Side-chain requirements of a minibinder against a Kiloniella Hpt domain-containing protein

The surface covered by the minibinder was a helical patch on an Hpt domain-containing protein from Kiloniella, in which nonpolar side chains lay among several acidic residues and an arginine. All structures and changes in binding described here were computed, and none was measured.

Target sequence: MWPKVAEVSCPTLKGEHRTISQAIEQDLSSRSNEFPIRDDCVIQALSDEVGADMIPFLVERFRCDLQMHLDGVVGAVNDTDGEQLERESHTLKSVSGTFGAVRLQQLMTEINECCRRDEVKKALELAGNVKTIGQLTMKAYLKD

Starting binder sequence: MSEAFRRFVKIASKRSFKEASKLTAQLMYERLNGTAPEAEKDFPPDEREASKLFSELTLLEIVEATKTLKRIDKARKAAQ

A model of the two together, with the target as the first chain:
Amino acid sequence: MWPKVAEVSCPTLKGEHRTISQAIEQDLSSRSNEFPIRDDCVIQALSDEVGADMIPFLVERFRCDLQMHLDGVVGAVNDTDGEQLERESHTLKSVSGTFGAVRLQQLMTEINECCRRDEVKKALELAGNVKTIGQLTMKAYLKD
Amino acid sequence: MSEAFRRFVKIASKRSFKEASKLTAQLMYERLNGTAPEAEKDFPPDEREASKLFSELTLLEIVEATKTLKRIDKARKAAQ
């Protein structure tokens, strides 16, 4: 049984609700939780550059590409394929950034950096969040 | 950027940005909806080539092509 220590500050919280406080600060291995799913300022800047009429078409293609590359990440994790994971995370980082999917972008950046440093085990651990964040991202872009 | 990207931009840039954007949007719509093999047969020859090249572009290439077409049109108008 793990000893429980809690105080008023985050590492020193006391009481039987210490686990609840840590659950609020979930997933300390990734900083993607610090980002919104979608940054509308990025989408507006893209709209200004390419024309607002193009945005619905580009976003629909973005959702299709997201699904394809997210499936590629899941496949790479299942196969323990670090090279595929590096390729998929690099692509997802780039497309996510262009469309303002900043939480997914941050997660893919961390995964890709781990792959580039040959830290495949750590990359696979981070990739455990991909399904959830990917689904949230797909939902956020359904009606552009 | 791929060879398809350069060739697509070369063809599409002969138009104003407004018309190039309309072509790009039409090609995107057709690819996303799986329609219009018959509509593609009705394209002028250069638009048919553009359609073929467009099918080879990645999403990031499509975004960059649209930005590039806007820059080319702007530079052309500034020279007039």
């Amino acid at each position: 049984m793990w000893p429980k220590v809690a105080e008023v500050s985050c590492p020193t919280l006391k009481g039987e609700h210490r686990t609840i406080s840590q659950a609020i600060e979930q997933d300390l291995s990734s900083r993607s939780n610090e980002f919104p799913i979608r940054d509308d300022c990025v989408i507006q800047a893209l709209s200004d550059e390419v024309g607002a009429d193009m945005i619905p078409f580009l976003v629909e293609r973005f959702r299709c590409d997201l699904q394809m590359h997210l499936d590629g990440v899941v496949g790479a994790v299942n196969d323990t394929d670090g090279e595929q994971l590096e390729r998929e995370s690099h692509t997802l980082k780039s497309v996510s950034g262009t469309f303002g999917a900043v939480r997914l972008q941050q997660l893919m950046t961390e995964i890709n950096e781990c792959c580039r440093r040959d830290e495949v085990k750590k990359a696979l651990e981070l990739a455990g969040n991909v399904k959830t964040i990917g689904q949230l991202t797909m939902k956020a872009y359904l009606k552009d | 950027m791929s060879e398809a990207f350069r060739r697509f931009v070369k063809i599409a840039s002969k138009r104003s940005f407004k018309e190039a954007s309309k072509l790009t949007a039409q090609l995107m719509y057709e690819r996303l909806n799986g329609t219009a093999p018959e509509a593609e047969k009705d394209f002028p020859p250069d638009e048919r080539e553009a359609s073929k090249l467009f099918s080879e572009l990645t999403l990031l290439e499509i975004v960059e092509a649209t930005k590039t077409l806007k820059r080319i049109d702007k530079a052309r108008k500034a020279a007039q």

Helix 2 of the 80-residue binder lay over target M54, F57, E60 and R61. A loop reached target R61, and helix 4 ran from target F62 and D65, past L58, T98 and F99, to D48, E49 and V50. Each mutant was made from and compared with the parent sequence, meaning the best design up to that point.

The first mutant carried L59S in helix 4, where the leucine had packed against target R61, F62, D65 and F99. With this substitution, the predicted association with the target deteriorated. The serine still touched R61, F62 and F99 and hydrogen-bonded to D65 through both backbone and side chain. Among other shifts, binder R31 approached the like-charged target R61, and binder K67 lost its salt bridge to target E49. The new hydrogen bonds probably could not make up for the loss of nonpolar bulk.

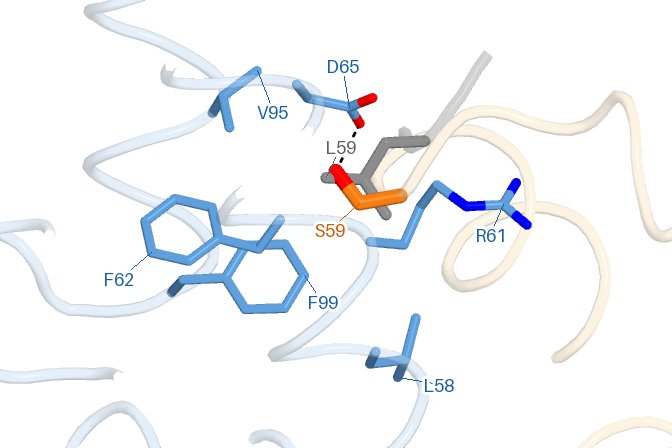
L59S among target L58, R61, F62, D65, V95 and F99, with the old side chain in gray, the new one in orange and target residues in blue. The close-ups each come from a single predicted structure, whose polar contacts are dashed; the text follows the consensus of the predictions, so the two can differ.

K52R altered a helix 3 lysine that had no persistent contact with the target. In our computational screen, it was predicted to leave binding essentially unchanged. The arginine likewise found no steady partner, and the substitution was not kept.

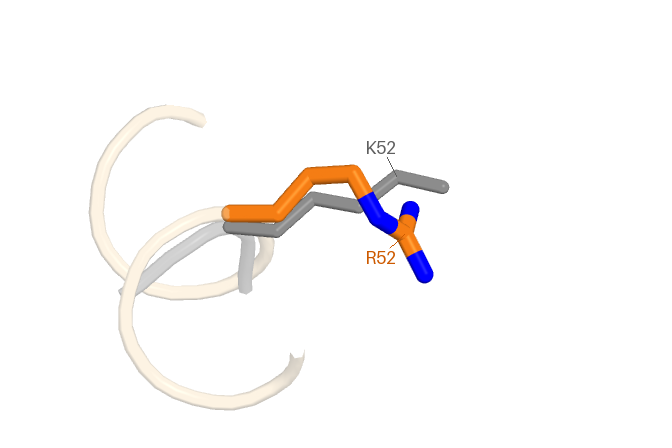
K52R, with no target residue near enough to be drawn.

M28T replaced a helix 2 methionine that rested on target F57. As modelled, it made the binder engage the target much as before. Threonine kept the contact with F57, although binder L32 lost its own, suggesting that a shorter side chain could serve here.

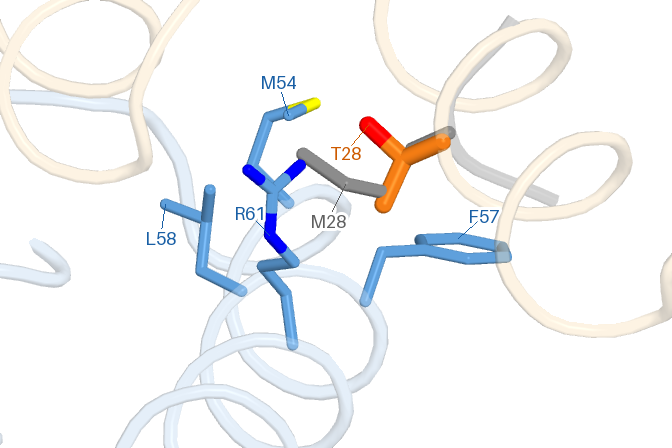
M28T beside target M54, F57, L58 and R61.

One turn along helix 2, L32F changed a leucine that touched target F57, E60 and R61. The computed outcome, relative to the parent sequence, was a loss. Phenylalanine reached the same residues, and binder M28 gained a contact with target L58, so the contacts did not explain the result.

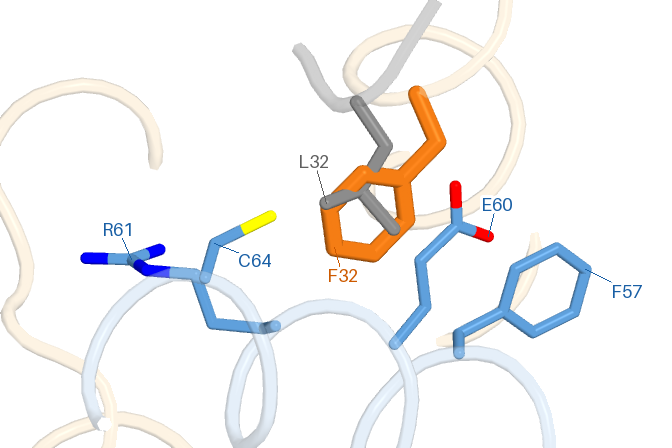
L32F beside target F57, E60, R61 and C64.

V63F replaced a helix 4 valine seated against target L58, T98 and F99. This form was predicted to perform far worse than the parent sequence. It could not be placed reliably on the target, possibly because the aromatic ring was too large for the space that valine occupied.

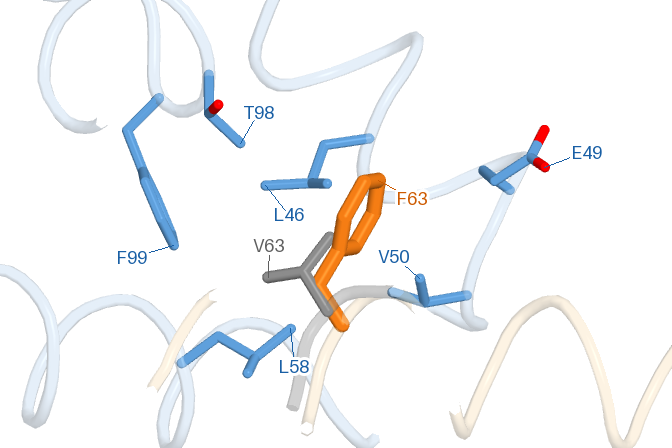
V63F among target L46, E49, V50, L58, T98 and F99.

L59A shortened the leucine that lay against target R61, F62, D65 and F99. With alanine there, the modelled association weakened. The residue still met R61, F62 and F99, and its backbone hydrogen-bonded to D65. Helix 4 gained contacts with target L58 and L46 but lost the salt bridge to E49 and a hydrogen bond to D48. As with serine, a small side chain probably filled the site poorly and let the helix settle differently.

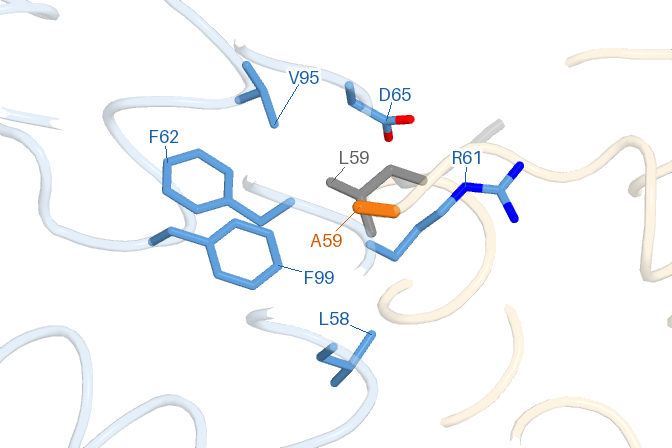
L59A among target L58, R61, F62, D65, V95 and F99.

In the binder loop, T58Q changed a threonine that only grazed target R61. The substitution was predicted to have little effect on binding. Glutamine made equally marginal contact, consistent with a peripheral position, although binder V63 lost touch with target T98.

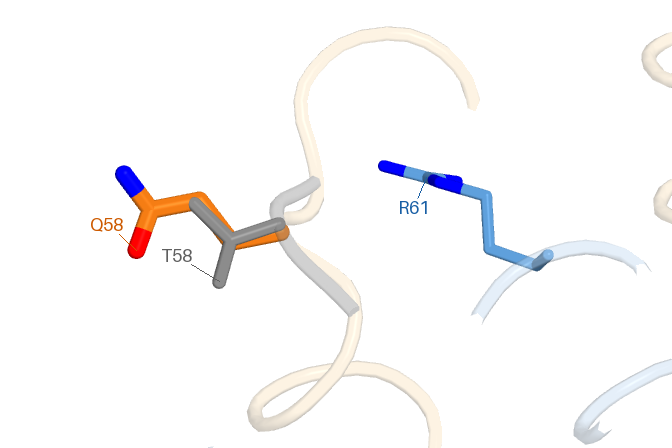
T58Q beside target R61.

L57Q altered the adjacent loop residue, whose backbone hydrogen-bonded to target R61. By prediction, it made the design bind much more weakly. No dependable bound arrangement emerged. Glutamine has the same backbone groups, so that bond alone did not account for the loss; the leucine may have helped hold the loop in shape.

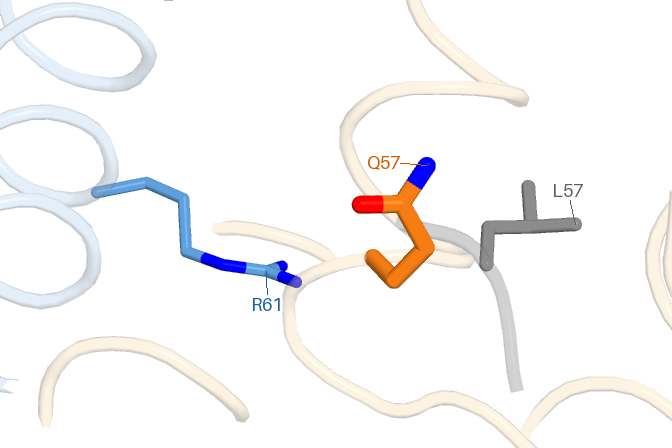
L57Q near target R61, with the mutant laid onto the pose of the earlier design.

L60F enlarged a helix 4 leucine that packed against target S94, V95 and T98. Compared with the parent sequence, the predicted result was a loss of binding. The ring only brushed S94 and T98, while binder M28 gained target L58 and binder L32 left target F57. A rigid, flat side chain apparently fitted this patch less well than leucine.

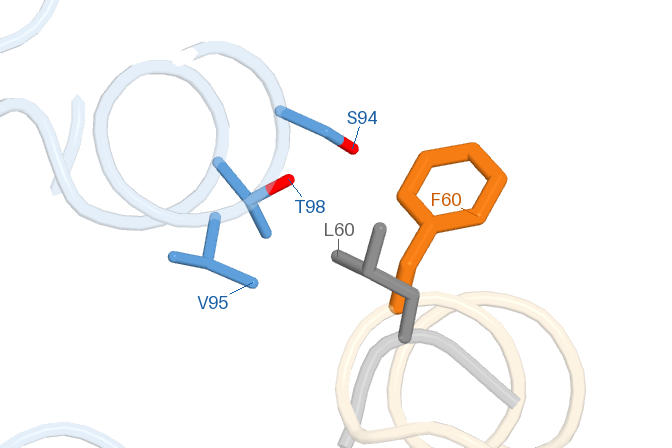
L60F beside target S94, V95 and T98.

L60A trimmed the same leucine, the partner of target S94, V95 and T98, to a methyl side chain. The alanine form performed worse than the parent sequence in the calculations. Residue 60 no longer made any steady target contact. Together with the phenylalanine result, this suggested that the patch required both adequate reach and a suitable shape.

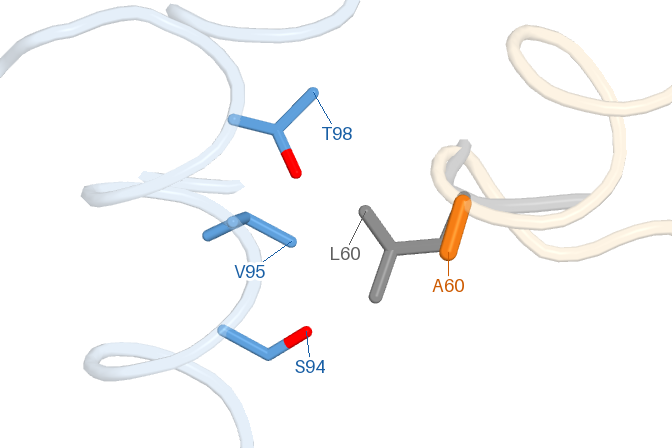
L60A beside target S94, V95 and T98.

K67D reversed the charge of the helix 4 lysine that lay against target E49 and formed a salt bridge with it. The predicted association deteriorated sharply, and the mutant had no well-defined position on the target. Aspartate presumably exchanged an attraction for a repulsion at this acidic edge.

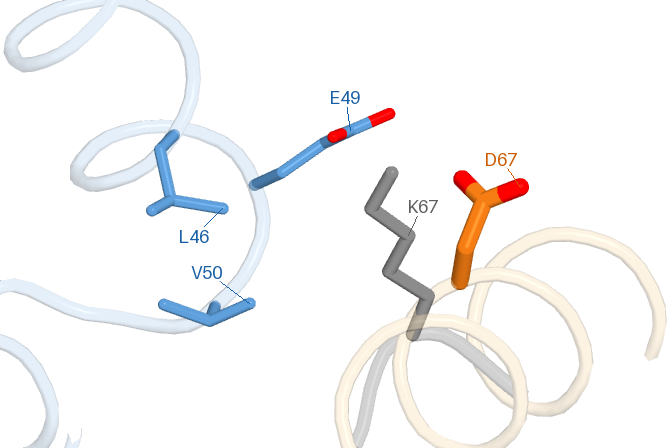
K67D beside target L46, E49 and V50.

K67H put histidine in place of the same lysine, which had paired with target E49. Our screen predicted that it would greatly weaken binding. Histidine still touched E49 but formed no salt bridge, and binder R31 came close to target R61, another positive residue. Since histidine is shorter than lysine and mostly neutral, both substitutions pointed to a need for positive charge within reach of E49.

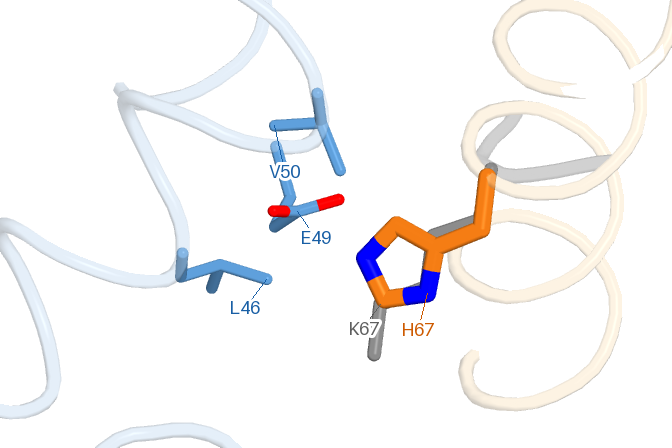
K67H beside target L46, E49 and V50.

I72A truncated a helix 4 isoleucine that had no stable contact with the target. The resulting binder was expected to bind about as well as the parent sequence. Alanine also stayed out of the interface, and the contacts gained and lost elsewhere appeared to have little net effect.

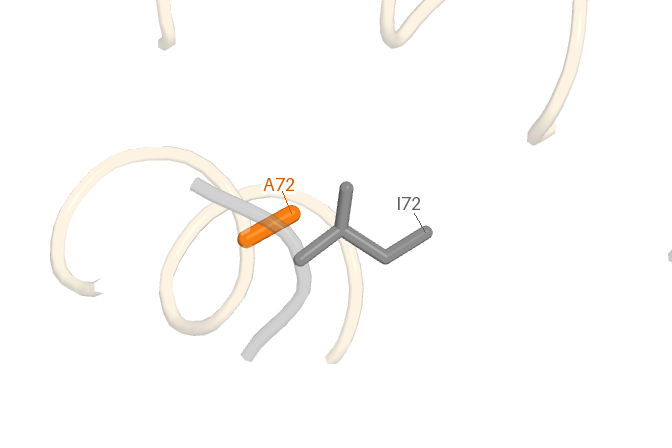
I72A, with no target residue close enough to be shown.

V63M lengthened the valine lodged against target L58, T98 and F99. With the parent sequence as the reference, the computed outcome was a large loss. No credible binding pose was obtained. Methionine is nonpolar and flexible, yet it fared as poorly as phenylalanine, which suggested that space at this position was tight.

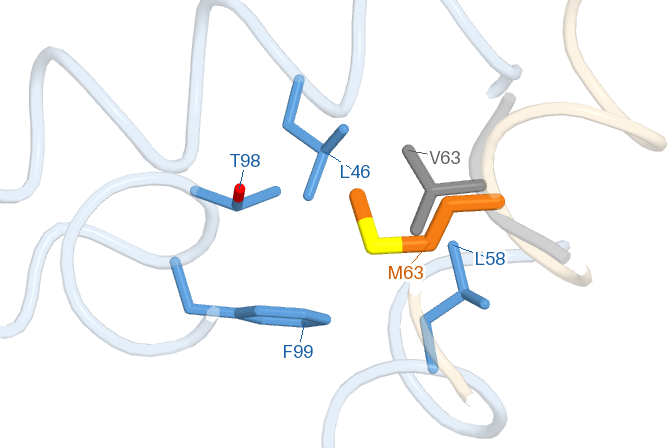
V63M among target L46, L58, T98 and F99.

Y29W exchanged a helix 2 tyrosine, which leaned on target F57, for a larger aromatic residue. The tryptophan form was predicted to perform on a par with the parent sequence. It retained the F57 contact, and binder M28 reached target L58, but the added ring surface brought no evident benefit. The starting design remained the parent sequence.

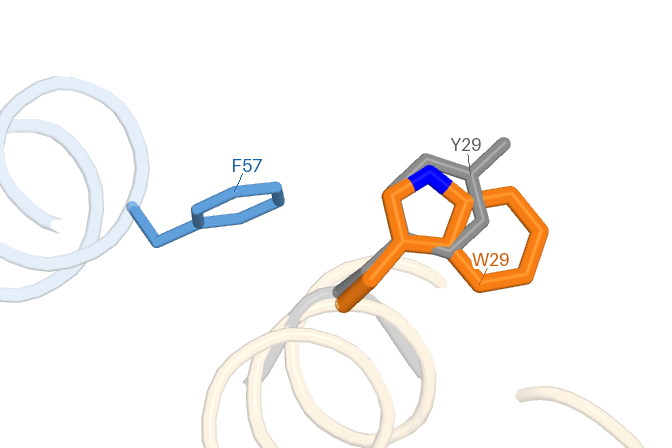
Y29W beside target F57.

Y29T placed a small polar residue at the site of that tyrosine, against target F57. With this substitution, the predicted association improved, and the mutant became the parent sequence. Threonine scarcely reached F57, and binder L32 also left it, but binder S21, M28 and L32 gained contacts with target M54, L58 and C64, respectively. Removing the bulk shared by tyrosine and tryptophan may have allowed helix 2 to settle more favorably along its length.

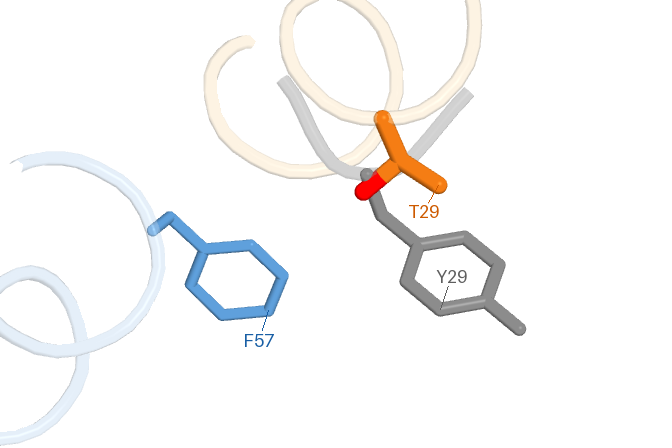
Y29T beside target F57.

On the Y29T background, M28I replaced a methionine that now touched target F57 and L58. It was predicted to strengthen binding and was carried forward. Isoleucine packed against F57 alone, so added contacts did not explain the gain. It may have offered a less flexible surface than methionine and a more hydrophobic one than threonine, which had made little difference, albeit with tyrosine still at binder position 29.

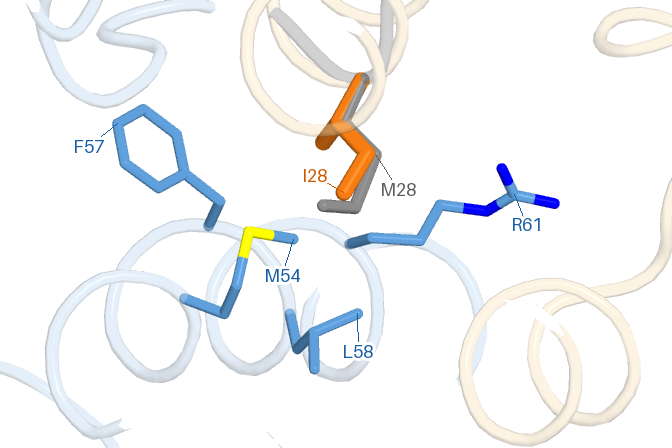
M28I beside target M54, F57, L58 and R61, with the previous binder laid onto the new pose.

K52R was then made on the M28I/Y29T background, where the lysine still lacked a steady target partner. In the prediction, it made the design bind no differently to any clear degree. Arginine again formed no lasting contact, binder V63 lost its contact with target T98, and the substitution was not retained.

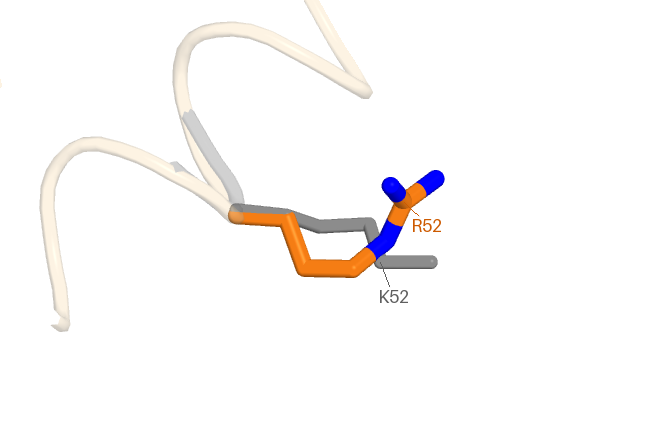
K52R on the M28I/Y29T background, with no target residue within drawing distance.

The best design overall was the M28I/Y29T mutant, which had a confidently modelled interface and was predicted to bind far better than the starting design.

Final binder sequence: MSEAFRRFVKIASKRSFKEASKLTAQLITERLNGTAPEAEKDFPPDEREASKLFSELTLLEIVEATKTLKRIDKARKAAQ

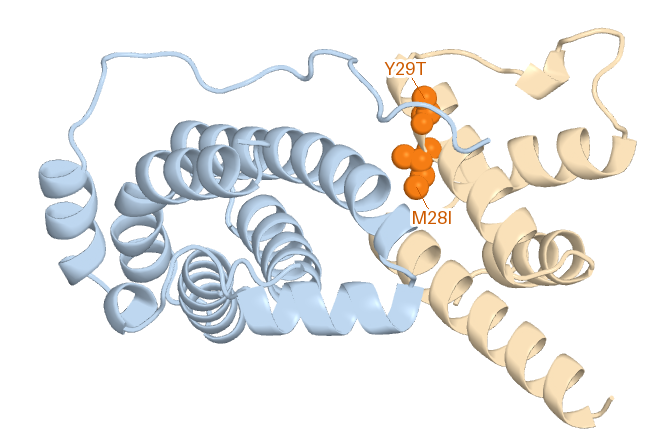
The whole final complex, with the target in pale blue, the binder in pale orange and the side chains introduced by M28I/Y29T as orange spheres.

Taken together, the predictions favored a binder that presented closely fitted aliphatic side chains from helix 4. Leucine was preferred at position 59, against target R61, F62, D65, V95 and F99, and at position 60, against target S94, V95 and T98. Position 63 called for a compact valine against target L58, T98 and F99, and position 67 for a lysine able to pair with target E49. In the loop, leucine was favored at position 57, whose backbone bonded to target R61. Binder T66 and K70 extended the interface to target V50 and D48 but were not varied.

On helix 2, the predictions favored isoleucine at position 28 against target F57, a small threonine over an aromatic residue at 29, and leucine at 32 beside target E60, R61 and C64. The substitutions tried at binder positions 52, 58 and 72 mattered little. The choices to avoid, by these predictions, were small residues at 59 or 60, phenylalanine at 32 or 60 and, above all, larger side chains at 63, glutamine at 57 and loss of the positive charge at 67.